Mutating a minibinder against a Clostridium PilZ domain protein

A methionine stands out in the binding site of this PilZ domain-containing protein from Clostridium: it sits on a strand, where it offers both backbone hydrogen bonds and nonpolar packing to a 68-residue minibinder. All structures and binding effects here are computed and would need confirming by experiment.

Target sequence: MIENFLDKKATILKKEKRANKRYKYDYNFKIESVNLKEINLDVLGVNISTNGIAFISNISFEKGDMLSIAFKFNNVTIPAIIKVQHVNICDTGFFVGGEFIAMQNMYREVLKRGCETFSVK

Starting binder: DLMALIYIIIKALEPLIKRIGRENPGKDFQIDVPLEGFTITLDVEYDVGDDPADDSFFITYDVVPNPQ

In silico complex, binder last:
């Protein structure tokens, strides 16, 4: 009888170590400012990872714009700064990809733990 | 407003962050910003791109009271 339980567990861990995996995030959140200029715009989330968040907006942005945002994750509202990396026109507006560039340490831990939970399921 | 302060600090320190990150590739680093009554500790993860315009970084920060 051949037992490969350890090999099975090792394989699962290797798959779960993929960085930048995107998870569905379809909640609205607020963009509080663009380049320090207050706008307080509600946008529709599309996906999230430990490194970034993507959303749909009725207005466009430029690559390199720095956005101050507040988004809900695991019953906590997380304030962060993101930098716009991509903007694409879609049927419902503008599809925007942002990269996190600043976050309080305690909120980054919430995001990392939540993303690990998504990976296990 | 803390987020406005963090934004201003990042913009002011961007040249320093880039210099340290490019001189020490693959290494995280910390910058302490002493202010009245508290210090902001910036933990910087800097990734060097193929071109300087492709550099990226992620800052995790904490607000630490100064000792009395």
């Amino acid at each position: 009888m051949i037992e490969n339980f350890l090999d099975k567990k090792a394989t699962i861990l290797k798959k779960e170590k993929r960085a930048n995996k995107r998870y569905k995030y379809d909640y609205n959140f607020k963009i509080e400012s663009v380049n320090l200029k207050e706008i307080n715009l509600d946008v529709l989330g599309v996906n999230i990872s430990t490194n970034g968040i993507a959303f749909i907006s009725n207005i466009s942005f430029e690559k390199g714009d720095m956005l101050s945002i507040a988004f809900k994750f695991n019953n906590v509202t997380i304030p962060a700064i993101i930098k716009v990396q991509h903007v694409n026109i879609c049927d419902t507006g503008f599809f925007v990809g942002g990269e996190f560039i600043a976050m309080q340490n305690m909120y980054r831990e919430v995001l990392k733990r939540g993303c690990e939970t998504f990976s296990v399921k | 407003d803390l987020m406005a302060l963090i934004y201003i600090i990042i913009k002011a320190l961007e040249p320093l962050i880039k210099r340290i990150g490019r001189e020490n590739p693959g290494k995280d680093f910390q910058i302490d910003v002493p202010l009245e009554g508290f210090t902001i500790t910036l933990d910087v993860e800097y990734d060097v791109g193929d071109d300087p315009a492709d550099d990226s970084f992620f800052i995790t920060y904490d607000v630490v009271p100064n000792p009395q």

On binder strand 3, Ile59 and Tyr61 pair with the backbone of target Ile101, Met103 and Asn105, with Phe58 packed alongside. Binder helix 1 covers target Leu36, Met66 and Ile81, and binder Glu45 forms a salt bridge with target Arg108. Each mutant is compared with the reference, the best design so far, which is initially this one.

Leu2→Pro with Phe57→Gly is predicted to reduce affinity for the target. Leu2, in helix 1, loses its light contact with target Gln104, while position 57, in strand 3, only grazes the target either way. The binder shifts, bringing its Asp1 near the like charge of target Glu32. Proline and glycine may unsettle the helix and strand, but their effects cannot be separated. Neither is kept.

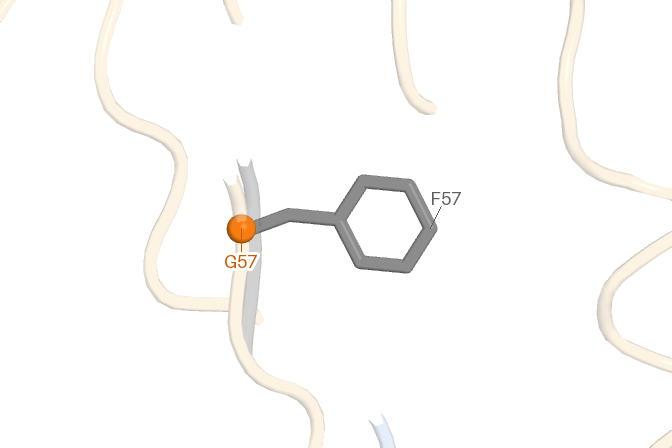
Phe57→Gly, with the old binder laid onto the new pose, the old side chain gray and the new orange; target residues, blue in close-ups, are too distant to appear here. In every panel, a dashed line is a polar contact in that particular model; some don't hold up in repeat predictions, and the text doesn't count them.

Thr60→Tyr is expected to weaken the complex greatly. On strand 3, threonine rests against target Asn105. Tyrosine also reaches target Arg108, but the pose moves and binder Phe58 loses its own contact with that arginine. The ring is probably too bulky here, and the reference stands.

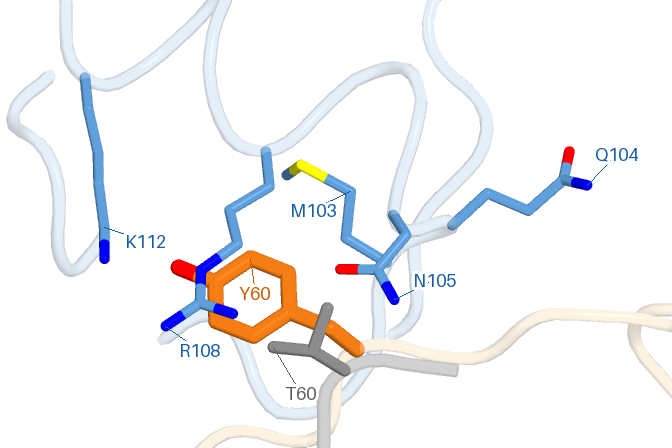
Thr60→Tyr, with target Met103, Gln104, Asn105 and Arg108.

If the binder takes on Met3→Val, its engagement with the target will likely be preserved. The shorter helix 1 side chain gives up target Ala80 but still meets Pro79 and Ile81, which seems to be enough nonpolar contact. With nothing gained, Met3 stays.

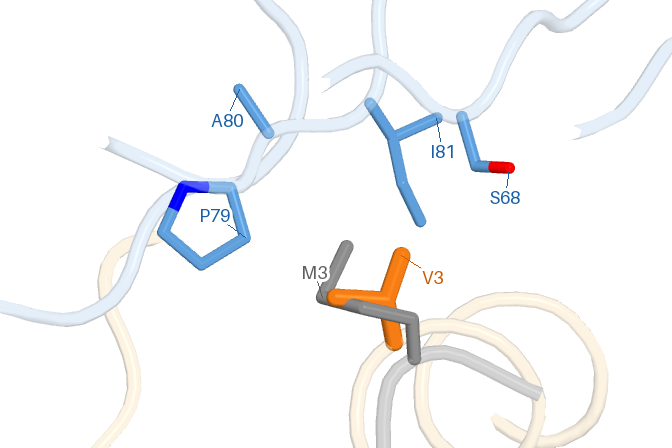
Met3→Val, with target Ser68, Pro79, Ala80 and Ile81.

When Ile8→Thr is introduced into the reference, modelled binding holds steady. Isoleucine in helix 1 lies against target Leu36, which the smaller, more polar threonine only brushes. That contact appears to contribute little. The mutation is not carried forward.

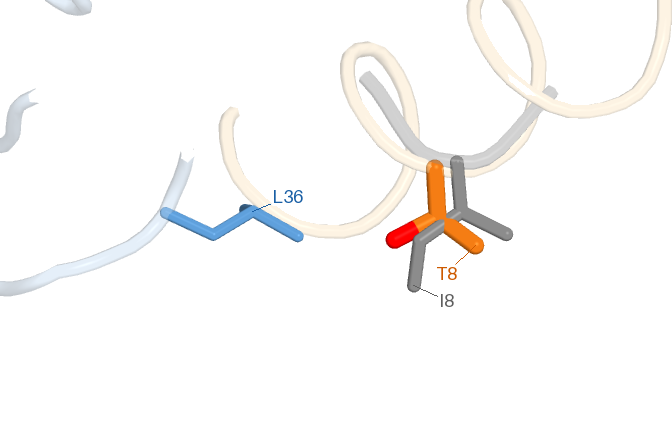
Ile8→Thr, with target Leu36.

Tyr61→Phe is expected to improve binding. This strand 3 residue keeps its backbone hydrogen bonds to target Met103 and Asn105 and its packing against Met103 and Gln104, though it leaves Ala102. Binder Tyr7 also gains target Ile81. Removing the hydroxyl may let the ring settle without the cost of drawing a polar group out of water. This mutant becomes the reference.

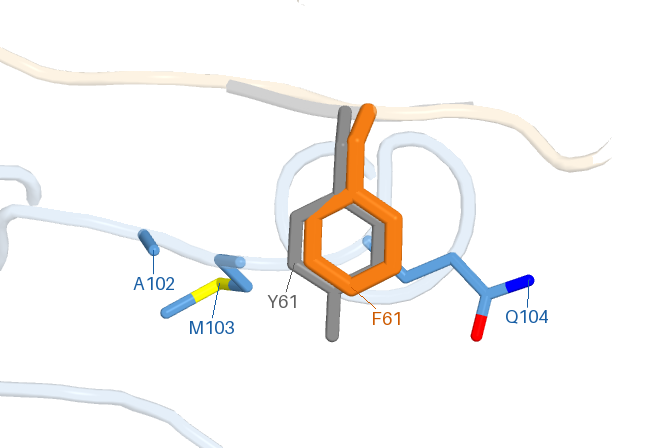
Tyr61→Phe, with target Ala102, Met103 and Gln104.

Tyr7→Ile, compared with the new reference, is predicted to preserve affinity. This helix 1 position loses target Asn35 and Met66 but retains Leu36 and Ile81, while binder Ile59 and Phe61 pick up target Ala102. An aliphatic side chain apparently serves as well as the ring. Tyr7 remains.

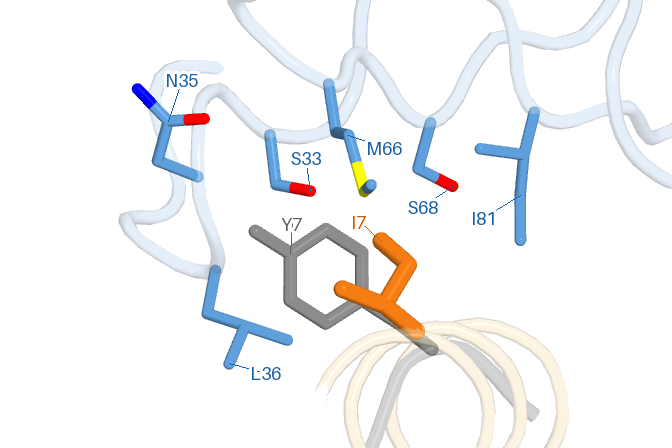
Tyr7→Ile, with target Asn35, Leu36, Met66 and Ile81.

Gln30→Arg with Glu36→Pro is expected to strengthen the complex. Gln30, on strand 1, has no lasting target contact, whereas Arg30 pairs backbone to backbone with target Thr11. Loop position 36 stays off the interface. In helix 1, binder Leu13 now meets target Leu6 and binder Leu16 meets target Glu3 and Asp7, although binder Thr60 leaves target Asn105. Arginine may favor strand pairing, or proline may stiffen the loop, but neither can be credited alone. Both enter the reference.

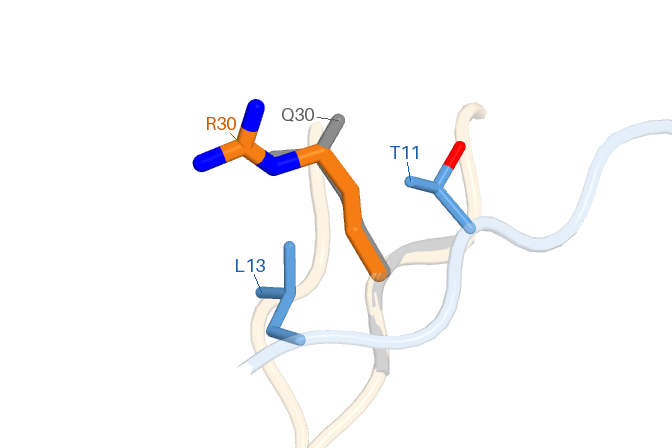
Gln30→Arg, with the old binder laid onto the new pose, beside target Thr11 and Leu13.

If the binder takes on Leu16→Arg, its predicted engagement stays about the same. Leucine in helix 1 touches target Glu3, Leu6 and Asp7; arginine keeps only Asp7, and binder Glu45 loses a salt bridge to target Arg18. A positive charge near this acidic patch may offset the losses. Leu16 is retained.

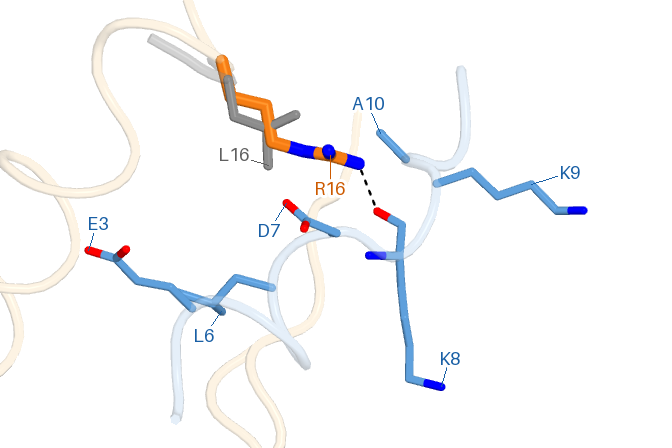
Leu16→Arg, with target residues including Glu3, Leu6 and Asp7.

When Arg30→Lys is introduced, computed binding holds steady. The strand 1 hydrogen bond to target Thr11 disappears, while binder Thr60 regains target Asn105 and binder Glu45 is no longer close to the like charge of target Glu16. Either these changes balance or the hydrogen bond matters little. The reference keeps Arg30.

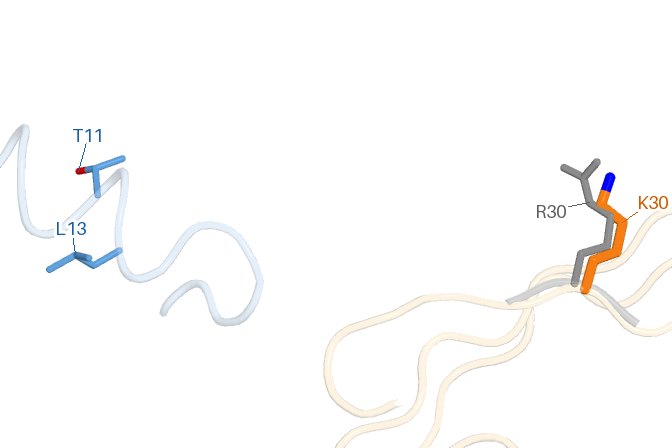
Arg30→Lys, with target Thr11 and Leu13.

Phe57→Trp is expected to weaken binding. Phenylalanine on strand 3 skims target Glu99, Phe100 and Ile101, and the larger tryptophan skims only Phe100 and Ile101. Binder Thr60 regains target Asn105. These small contact changes do not explain the decline, and the mutant is set aside.

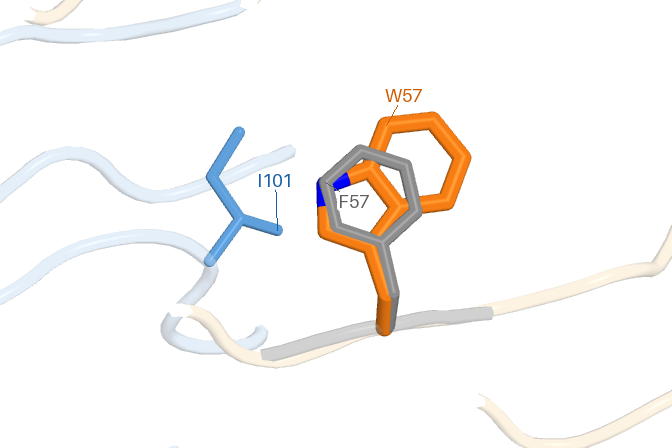
Phe57→Trp, with target Ile101.

Lys27→Ala is predicted to preserve affinity. The loop lysine leans on target Ile12, whereas alanine makes only glancing contact with Ile12, Leu13 and Lys15. Neighboring binder Asp28 gains a salt bridge to target Lys15, which may compensate. The reference is unchanged.

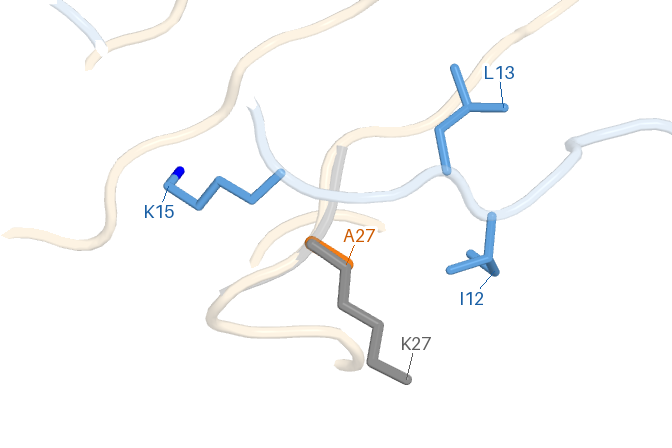
Lys27→Ala, with target Ile12, Leu13 and Lys15.

Phe61→Gln is expected to weaken the complex. The backbone hydrogen bonds to target Met103 and Asn105 survive, but this position no longer packs against Met103 and Gln104. New contacts from binder Leu2, Met3 and Phe57 do not make up the difference. A flexible, polar side chain seems a poor substitute for the ring, and Phe61 stays.

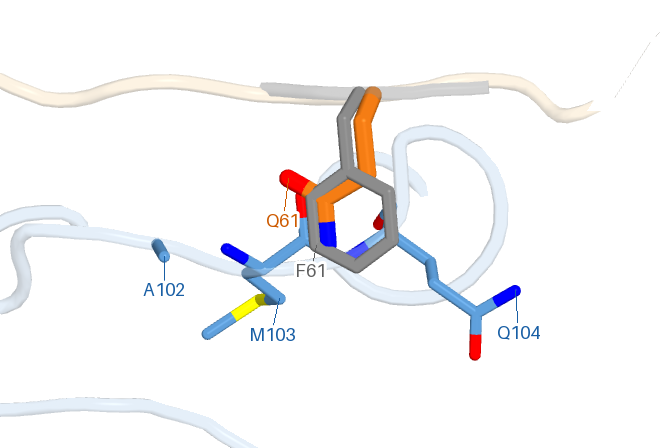
Phe61→Gln, with target Ala102, Met103 and Gln104.

If the binder takes on Phe61→Ala, its engagement will likely be severely impaired. Again the backbone pairing persists and the packing vanishes. The decline comes despite gains elsewhere, including a hydrogen bond from binder Thr60 to target Arg108. Together with the glutamine mutant, this suggests that strand pairing needs a large nonpolar side chain here to reinforce it. Alanine is rejected.

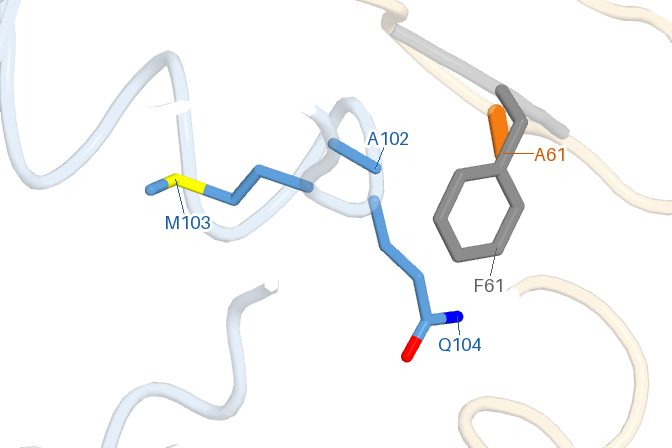
Phe61→Ala, with target Ala102, Met103 and Gln104.

When Arg30→Leu and Tyr46→Asp are introduced together, modelled binding declines sharply. Leu30 keeps the backbone bond to target Thr11 and adds packing against target Leu13. Position 46, on strand 2, trades a faint contact with target Lys15 for one with Arg18, and binder Asp28 loses its hold on target Lys15 and Glu16. Aspartate generally suits strands poorly and may disturb the binder's sheet, though neither mutation is tested alone. Both are dropped.

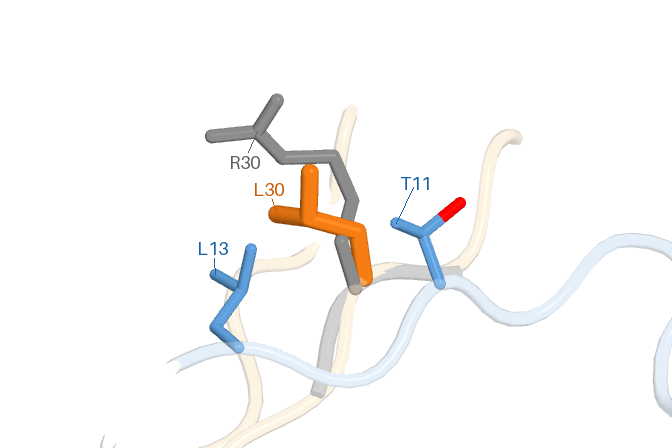
Arg30→Leu, with target Thr11 and Leu13.

Thr60→Val is expected to improve binding. In the current reference, threonine contacts target Arg108; valine contacts both Asn105 and Arg108. Swapping the hydroxyl for a methyl keeps the compact, branched shape that suits a strand, and probably improves packing without the bulk of tyrosine. This mutant becomes the reference.

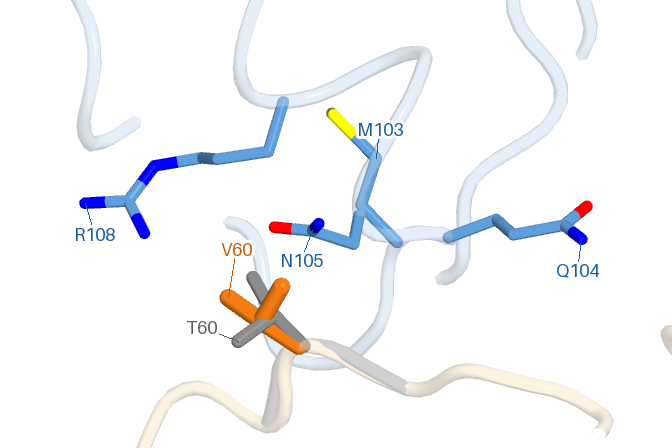
Thr60→Val, with target Met103, Gln104, Asn105 and Arg108.

Tyr46→Lys with Phe58→Val is predicted to reduce affinity greatly. On strand 3, Phe58 spans target Phe100, Ile101, Ala102, Met103 and Arg108, while valine reaches only Phe100. Position 46 exchanges its faint contact with target Lys15 for a backbone hydrogen bond to Arg18. Lost ring packing is a plausible cause, but both mutants that replace Tyr46 fare badly, so that change may also matter. Neither mutation is kept.

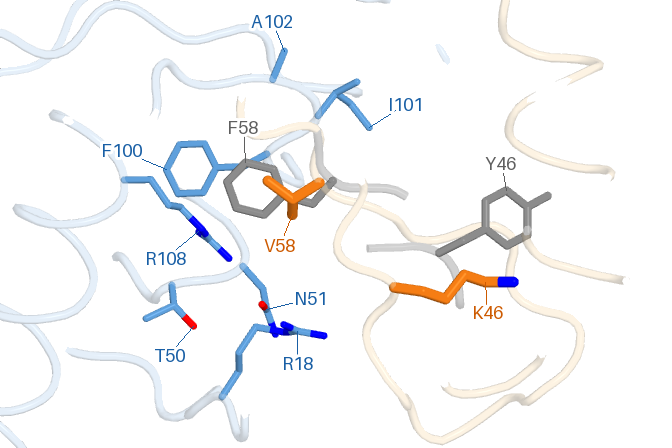
Phe58→Val and Tyr46→Lys, with target Arg18, Phe100, Ile101, Ala102 and Arg108.

The best design overall carries Gln30→Arg, Glu36→Pro, Thr60→Val and Tyr61→Phe. It is predicted to bind far better than the starting binder, and its interface is modelled with confidence.

Final binder: DLMALIYIIIKALEPLIKRIGRENPGKDFRIDVPLPGFTITLDVEYDVGDDPADDSFFIVFDVVPNPQ

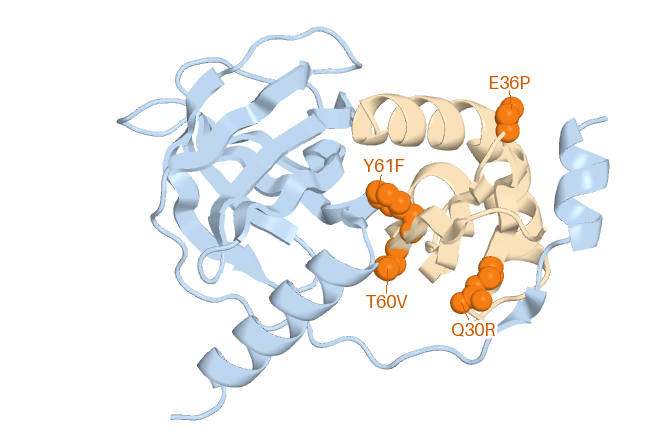
The final complex, with the target pale blue, the binder pale orange and side chains that differ from the start as orange spheres.

The predictions favor a binder whose strand 3 pairs, through positions 59 and 61, with the target backbone from Ile101 to Asn105. Along that strand they prefer phenylalanine at 61, a compact nonpolar valine at 60 and probably an aromatic ring at 58. They also favor Arg30 and Pro36 as a pair, which extends the interface to target Thr11 and the target's first helix. In the best model, acidic binder residues at 45 and 47 meet the basic patch of target Lys15, Arg18 and Arg108. Binder positions 3 and 7 accept other hydrophobic side chains, and 8, 16 and 27 tolerate the changes tried.

The predictions argue against a bulky ring at binder position 60, a small or polar side chain at 61, and tryptophan at 57. With less certainty about the cause, since these mutations come in pairs, they also disfavor proline at 2 with glycine at 57, and replacing Tyr46 alongside either leucine at 30 or valine at 58.